# Mutating a nanobody against a Nudix hydrolase domain protein

The starting design was a 124-residue nanobody (VHH) modelled against a Nudix hydrolase domain-containing protein from Candidatus Magasanikbacteria. Residues are numbered sequentially along each chain, not by an antibody scheme.

Target: MKTIIAAGPVIIENEKVLLNKEQKDYGITRWLFPGGKKENNETPEETCTREVKEEMGIDIEIIRPLNTIERDDGDIHWILYHFLARRIGEIKPGVDIVEWGWFDIYHLPSDCSPNVITIINEYKNML

Starting design: QVQLVESGGGLVQAGGSLRLSCAASGRTSSILEMGWFRQAPGKEREFVAAIILRRGSTYYADSVKGRFTISRDNAKNTVYLQMNSLKPEDTAVYYCAASTLVLLTTKPEFYDYWGQGTQVTVSS

The predicted pose of the binder on its target:
Amino acid sequence: MKTIIAAGPVIIENEKVLLNKEQKDYGITRWLFPGGKKENNETPEETCTREVKEEMGIDIEIIRPLNTIERDDGDIHWILYHFLARRIGEIKPGVDIVEWGWFDIYHLPSDCSPNVITIINEYKNML
Amino acid sequence: QVQLVESGGGLVQAGGSLRLSCAASGRTSSILEMGWFRQAPGKEREFVAAIILRRGSTYYADSVKGRFTISRDNAKNTVYLQMNSLKPEDTAVYYCAASTLVLLTTKPEFYDYWGQGTQVTVSS
């Protein structure tokens, strides 16, 4: 069983959340939070900050952690870290980002990754 | 876009009480969390209390827990800080703050809007 750790920010402005779709070797992803896999001995916060800089061209300020989601997908055990954050700077999407936008947290796209649905519903329950 | 105005500060004897008010105006429908911070001379601004406006959930700094109560009146776009059993160390300028997110943090840098502050002085 291989474990993969990923982290990303949850950035919400005017009740809209920042999501993107990325071009991978195997195709285009569902709507995801910005983020990606841990490298080296990074903390999840460091992964989160590095990945959003790479994908969206912004720095962030992490406000607090949100729920961590663990799931199995075949022989891979995923650990997904989420952080409520705010952006610093203007979005400049990276070369692998084929689509991005701000989506109403009450009307998310139908093809969101399940963790997006789960995390946003948990945030809305705190309102 | 959002303006915050504090009131209710003043001079009070140790053991006394004061009630602070913070009235919000402007685009208040975007505000999700309001709180109070304080700053004594020579010290950093510190968290006191916050409330999530829609749910009414509250949280407090340990130093004021049991003595201070934050509350809201959503119809008036106003939050209150009831300060009981005041001590000289509560002396500070008290600032109202607001955020367009549910923050659940004690860090002042994440609050978007701030009032001008109101002085509270607690004499021995």

The nanobody sat with CDR3 along a target strand and against the target's C-terminal helix. Its Val102, Leu103 and Glu109 made backbone hydrogen bonds, variously to target Arg64, Tyr123 and Arg86. Binder residues Leu101 to Thr105 and Phe110 covered a largely nonpolar surface that included target Ile12, Ile63 and Met126. From CDR2, Arg54 formed a salt bridge with target Glu15, and Arg55 reached the end of the helix.

All structures and changes in binding described here were computed, and none was measured. Each variant was built on, and compared with, the incumbent, the best design up to that point.

## 1. Arg55Phe/Thr105Trp/Phe110Arg

This variant scored far below the starting design. Arg55 had hydrogen-bonded to the backbone of target Asn125 and rested against Met126 and Leu127. Binder Thr105 and Phe110 had both contacted target Ile63, with Phe110 also reaching Ile62 and Arg86. The variant could not be placed reliably. A lost hydrogen bond, added bulk or a positive charge beside target Arg86 could each have contributed.

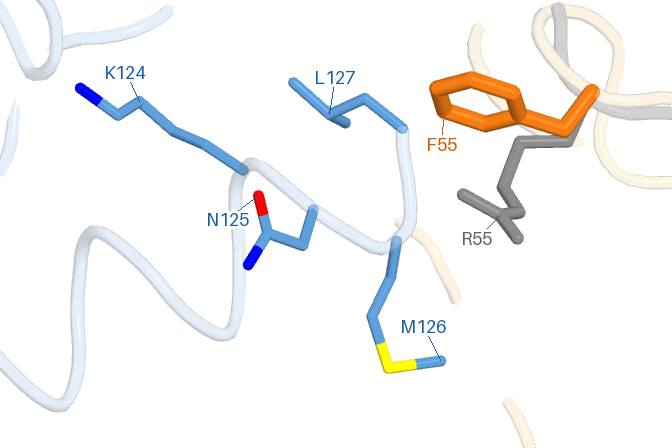
Arg55Phe is laid onto the earlier pose near target Asn125, Met126 and Leu127, with the old side chain gray, the new one orange and target residues blue. Throughout, dashed lines are the polar contacts of just the one model drawn; the text counts only contacts that most of the models share.

## 2. Arg55Tyr

Arg55Tyr was predicted to weaken binding greatly, and left no dependable model of the complex. Arginine can lay its flexible stem along nonpolar residues while donating a hydrogen bond to a carbonyl exposed at a helix end. A rigid ring probably could not do both at target Asn125 and Met126.

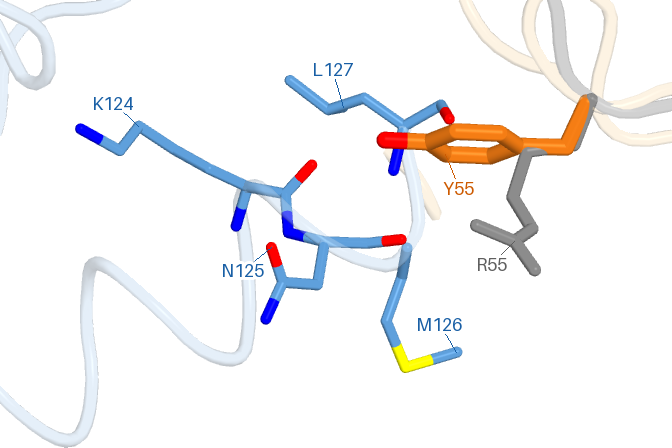
Arg55Tyr is superimposed on the earlier pose beside target Lys124 to Leu127.

## 3. Glu109Arg

The modelled interaction got stronger with Glu109Arg in CDR3, and this variant became the incumbent. The backbone hydrogen bond to target Arg86 persisted, and the new side chain formed a salt bridge with target Glu61. The mutation also removed a negative charge from near that glutamate, so relief of repulsion could explain the gain without the bridge itself being necessary.

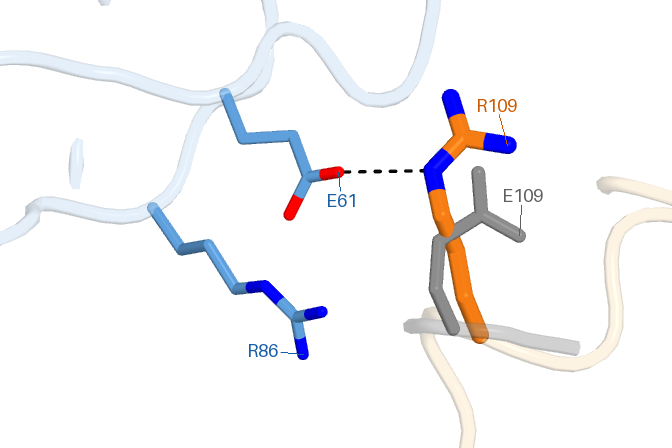
Glu109Arg is shown with target Glu61 and Arg86.

## 4. Leu32Val

Leu32Val in CDR1 was computed to be favorable and was carried forward. Leucine had only grazed target Tyr123 and Leu127, whereas valine settled against Leu127. The shorter, branched side chain apparently fitted the target's last residue better. The gain came even though binder Arg54 lost its salt bridge with target Glu15 and binder Thr105 lost its contact with target Ile63.

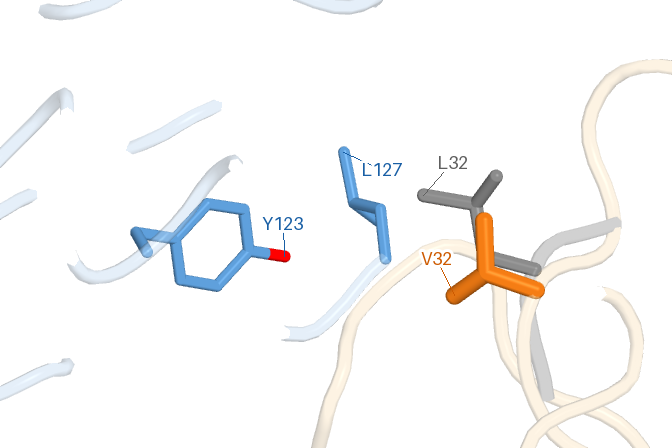
Leu32Val is shown beside target Tyr123 and Leu127.

## 5. Val32Thr/Leu101Ile/Arg109Gly

Together these mutations were predicted to destabilize the complex severely. Thr32, more polar than valine, made only marginal contact with target Leu127. Ile101 exchanged leucine's packing against target Ile12 for glancing contacts with Ile12, Ile63, Leu84 and Tyr123. Gly109 kept the backbone bond to target Arg86 but gave up the salt bridge, and binder Leu104 lost contact with target Met126. The interface loosened at several places, so no single mutation could be blamed.

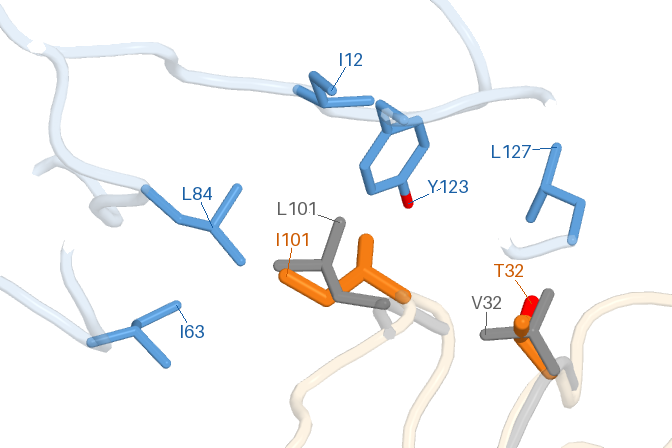
Leu101Ile and Val32Thr are shown with target Ile12, Ile63, Leu84, Tyr123 and Leu127.

## 6. Ile52Val

Ile52Val in CDR2 scored level with the incumbent and was not kept. Isoleucine had brushed target Met126 and Leu127, while valine made firmer contact with Leu127. That closer fit brought no evident benefit by itself.

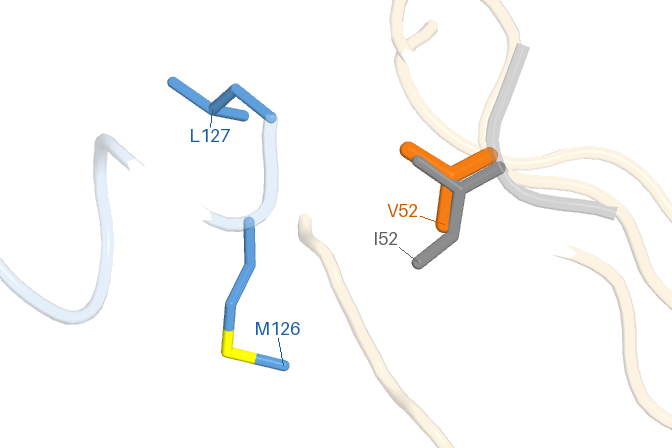
Ile52Val is shown next to target Met126 and Leu127.

## 7. Val32Ala

Predicted binding weakened with Val32Ala. Valine's contact with target Leu127 dwindled to a light touch, probably because a lone methyl group could not span the gap. Since leucine had also done less well, the position appeared to prefer an intermediate size.

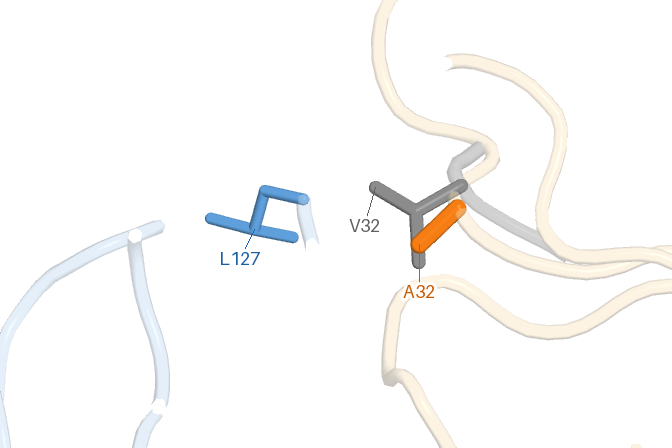
Val32Ala is shown with target Leu127.

## 8. Ile52Val/Ser57Thr/Val102Leu

This combination scored above the incumbent and replaced it. Val52 again lay against target Leu127, while binder position 57 had no persistent target contact as either serine or threonine. In CDR3, Leu102 preserved the backbone bonds to target Arg64 and Tyr123 and the packing against Tyr123 and Met126, but no longer met Leu127. Binder Leu104 lost its contact with target Met126.

Because Ile52Val had been neutral alone, the gain presumably needed at least one of the other mutations. The contacts did not reveal which, or why.

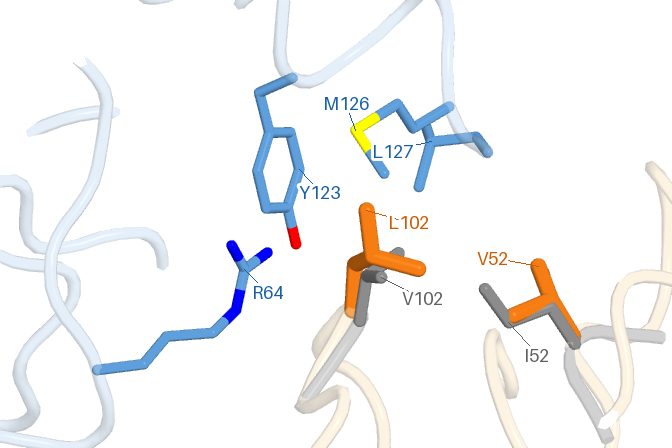
Val102Leu and Ile52Val are shown with target Arg64, Tyr123, Met126 and Leu127.

## 9. Arg55Met/Leu101Met/Phe110Ile

The modelled interaction became much weaker in this variant. Met55 lacked the hydrogen bond to target Asn125 and shifted from Met126 to Leu127. Met101 left target Ile12 for Ile63, Leu84 and Arg86. Ile110 still contacted target Glu61 and Ile63, but met Arg86 through a backbone bond in place of packing.

Elsewhere, binder Leu103 lost target Ile63, and binder Arg109 lost its backbone bond to target Arg86. New contacts from binder Leu102 to target Leu127, and a salt bridge from binder Asp112 to target Arg86, did not compensate. The pattern suggested that CDR3 had shifted, though its cause was not isolated.

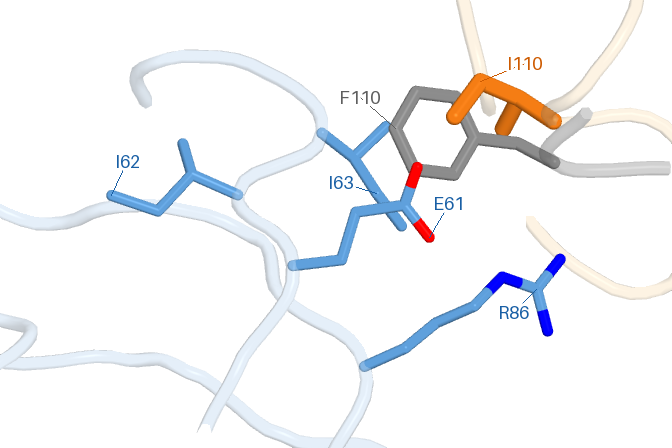
Phe110Ile is shown with target Glu61, Ile62, Ile63 and Arg86.

## 10. Arg109Gln

Arg109Gln left predicted binding essentially unchanged, and arginine was retained. Glutamine kept the backbone bond to target Arg86 but had no salt bridge with Glu61. The earlier gain at this position therefore probably owed more to removing the binder's glutamate than to forming an ion pair.

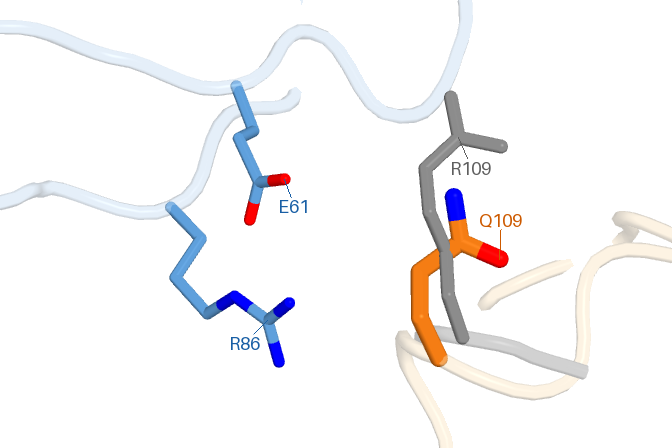
Arg109Gln is shown beside target Glu61 and Arg86.

## 11. Phe110Val

Phe110Val was computed to be unfavorable. The ring had spanned target Glu61, Ile63 and Arg86, whereas valine lay against only Ile63 and took over the backbone bond to Arg86 from binder Arg109. Neighbors adjusted: binder Leu101 met target Arg86, Arg109 leaned on target Glu61, and binder Asp112 formed a salt bridge with Arg86. These additions seemingly could not replace the broad aromatic surface.

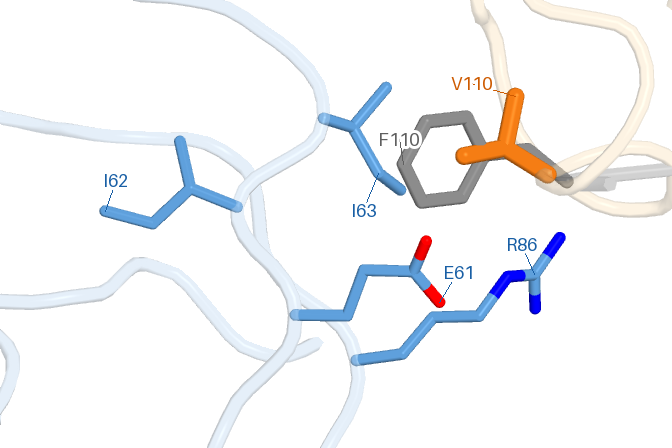
Phe110Val is shown with target Glu61, Ile62, Ile63 and Arg86.

## 12. Val32Trp

With Val32Trp, the design scored far below the incumbent. Tryptophan hydrogen-bonded to target Glu15 and lay against Glu15, Ile105 and Tyr123, but abandoned Leu127. The indole was probably too large for the space valine had filled, and reaching other residues did not make up for the poorer fit.

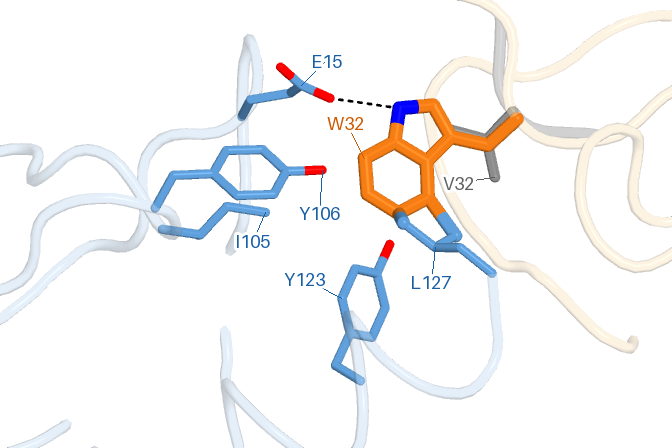
Val32Trp is shown among target Glu15, Ile105, Tyr106, Tyr123 and Leu127.

## 13. Arg55Leu/Leu104Trp/Phe110Asp

These mutations were predicted to weaken binding drastically, and the binder's placement became uncertain. Leu55 could not supply arginine's hydrogen bond to target Asn125. Trp104 added bulk where leucine had rested against target Arg64, and Asp110 put an acid where the ring had covered target Glu61, Ile63 and Arg86. Their separate effects could not be resolved.

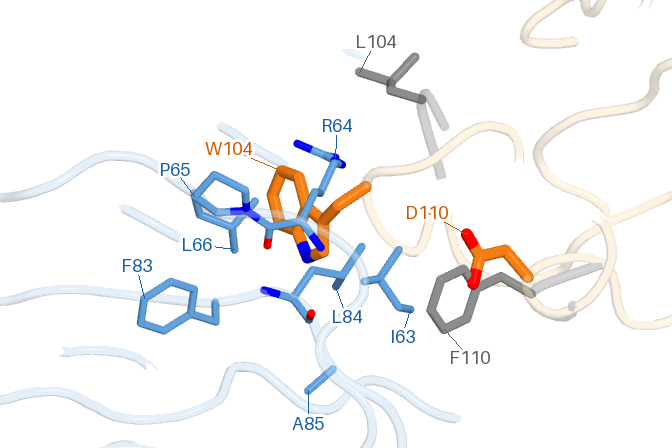
Leu104Trp and Phe110Asp are laid onto the earlier pose near target Ile63 to Leu66 and Phe83 to Ala85.

## 14. Arg54Ser/Leu101Asp/Leu104Ile

This set was computed to be highly unfavorable and yielded no trustworthy binding geometry. Arg54 had only skimmed target Tyr106 and Leu127, while binder Leu101 and Leu104 had contacted target Ile12 and Arg64, respectively. Placing a carboxylate against nonpolar Ile12 was a plausible cost, but Leu101Asp was not tested alone.

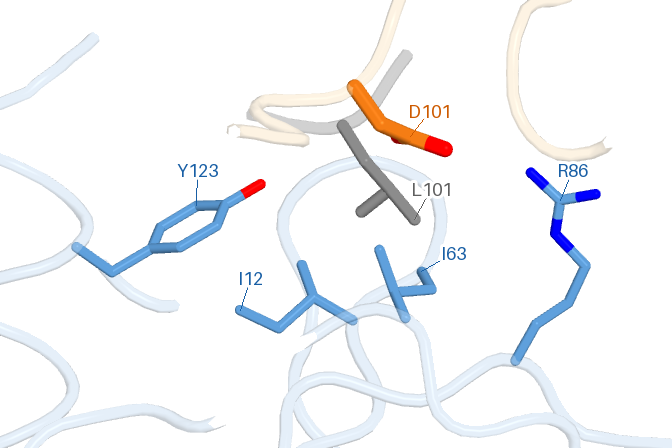
Leu101Asp is shown with target Ile12, Ile63, Arg86 and Tyr123.

## 15. Arg109Lys

Arg109Lys scored about the same as the incumbent, which stayed in place. Lysine reproduced both the salt bridge with target Glu61 and the backbone bond to Arg86. Taken with the glutamine result, this suggested that several long, nonacidic polar side chains suited the position.

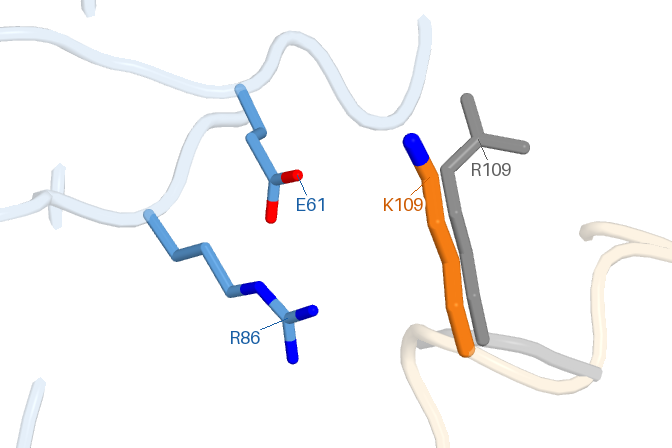
Arg109Lys is shown with target Glu61 and Arg86.

## 16. Leu103Trp

Leu103Trp was predicted to destabilize the complex sharply. Leucine had sat against target Ile63 while its backbone hydrogen-bonded to Arg64, and no reliable arrangement emerged with tryptophan. The larger ring may have kept CDR3 from approaching the target strand closely enough.

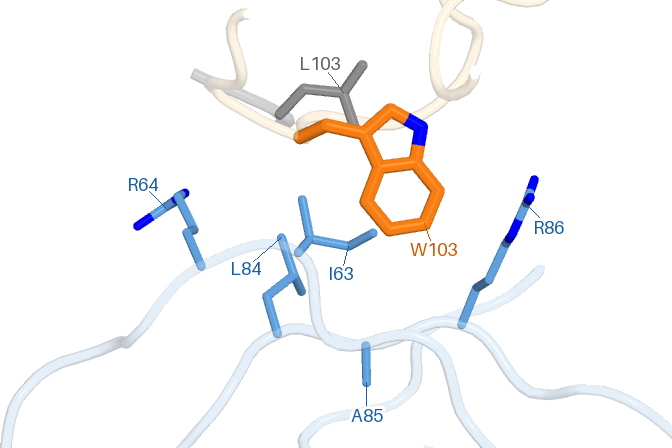
Leu103Trp is shown with target Ile63, Arg64, Leu84, Ala85 and Arg86.

## The final design and what the target favors

The best design was variant 8, which carried Leu32Val/Ile52Val/Ser57Thr/Val102Leu/Glu109Arg relative to the start. It scored far above the starting design, and its interface was predicted with confidence.

Final design: QVQLVESGGGLVQAGGSLRLSCAASGRTSSIVEMGWFRQAPGKEREFVAAIVLRRGTTYYADSVKGRFTISRDNAKNTVYLQMNSLKPEDTAVYYCAASTLLLLTTKPRFYDYWGQGTQVTVSS

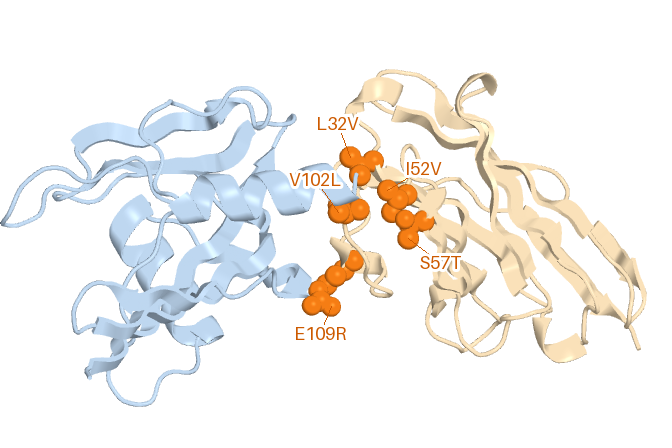
The final complex is shown with the target pale blue, the binder pale orange and the side chains that differ from the start as orange spheres.

The predictions favored a CDR3 held by backbone hydrogen bonds to target Arg64, Tyr123 and Arg86, with leucines at binder positions 101 to 104 covering target Ile12, Ile63, Arg64, Tyr123 and Met126. Support for the individual leucines at 101, 102 and 104 came only from combined mutations. Binder position 110 did best with an aromatic ring across target Glu61, Ile63 and Arg86. Position 109 accepted arginine, lysine or glutamine about equally.

At the target's C-terminal end, the models preferred valine at binder position 32 against target Leu127, and tolerated valine or isoleucine at 52. They also favored Arg55, with its hydrogen bond to target Asn125, as every variant lacking it scored far lower, although only tyrosine was tested alone.

The predictions argued against glutamate at binder position 109, shrinking the side chain at 32 or 110, and large rings at 32, 55 or 103. Extra salt bridges or hydrogen bonds did not rescue variants that had lost well-fitted nonpolar contacts.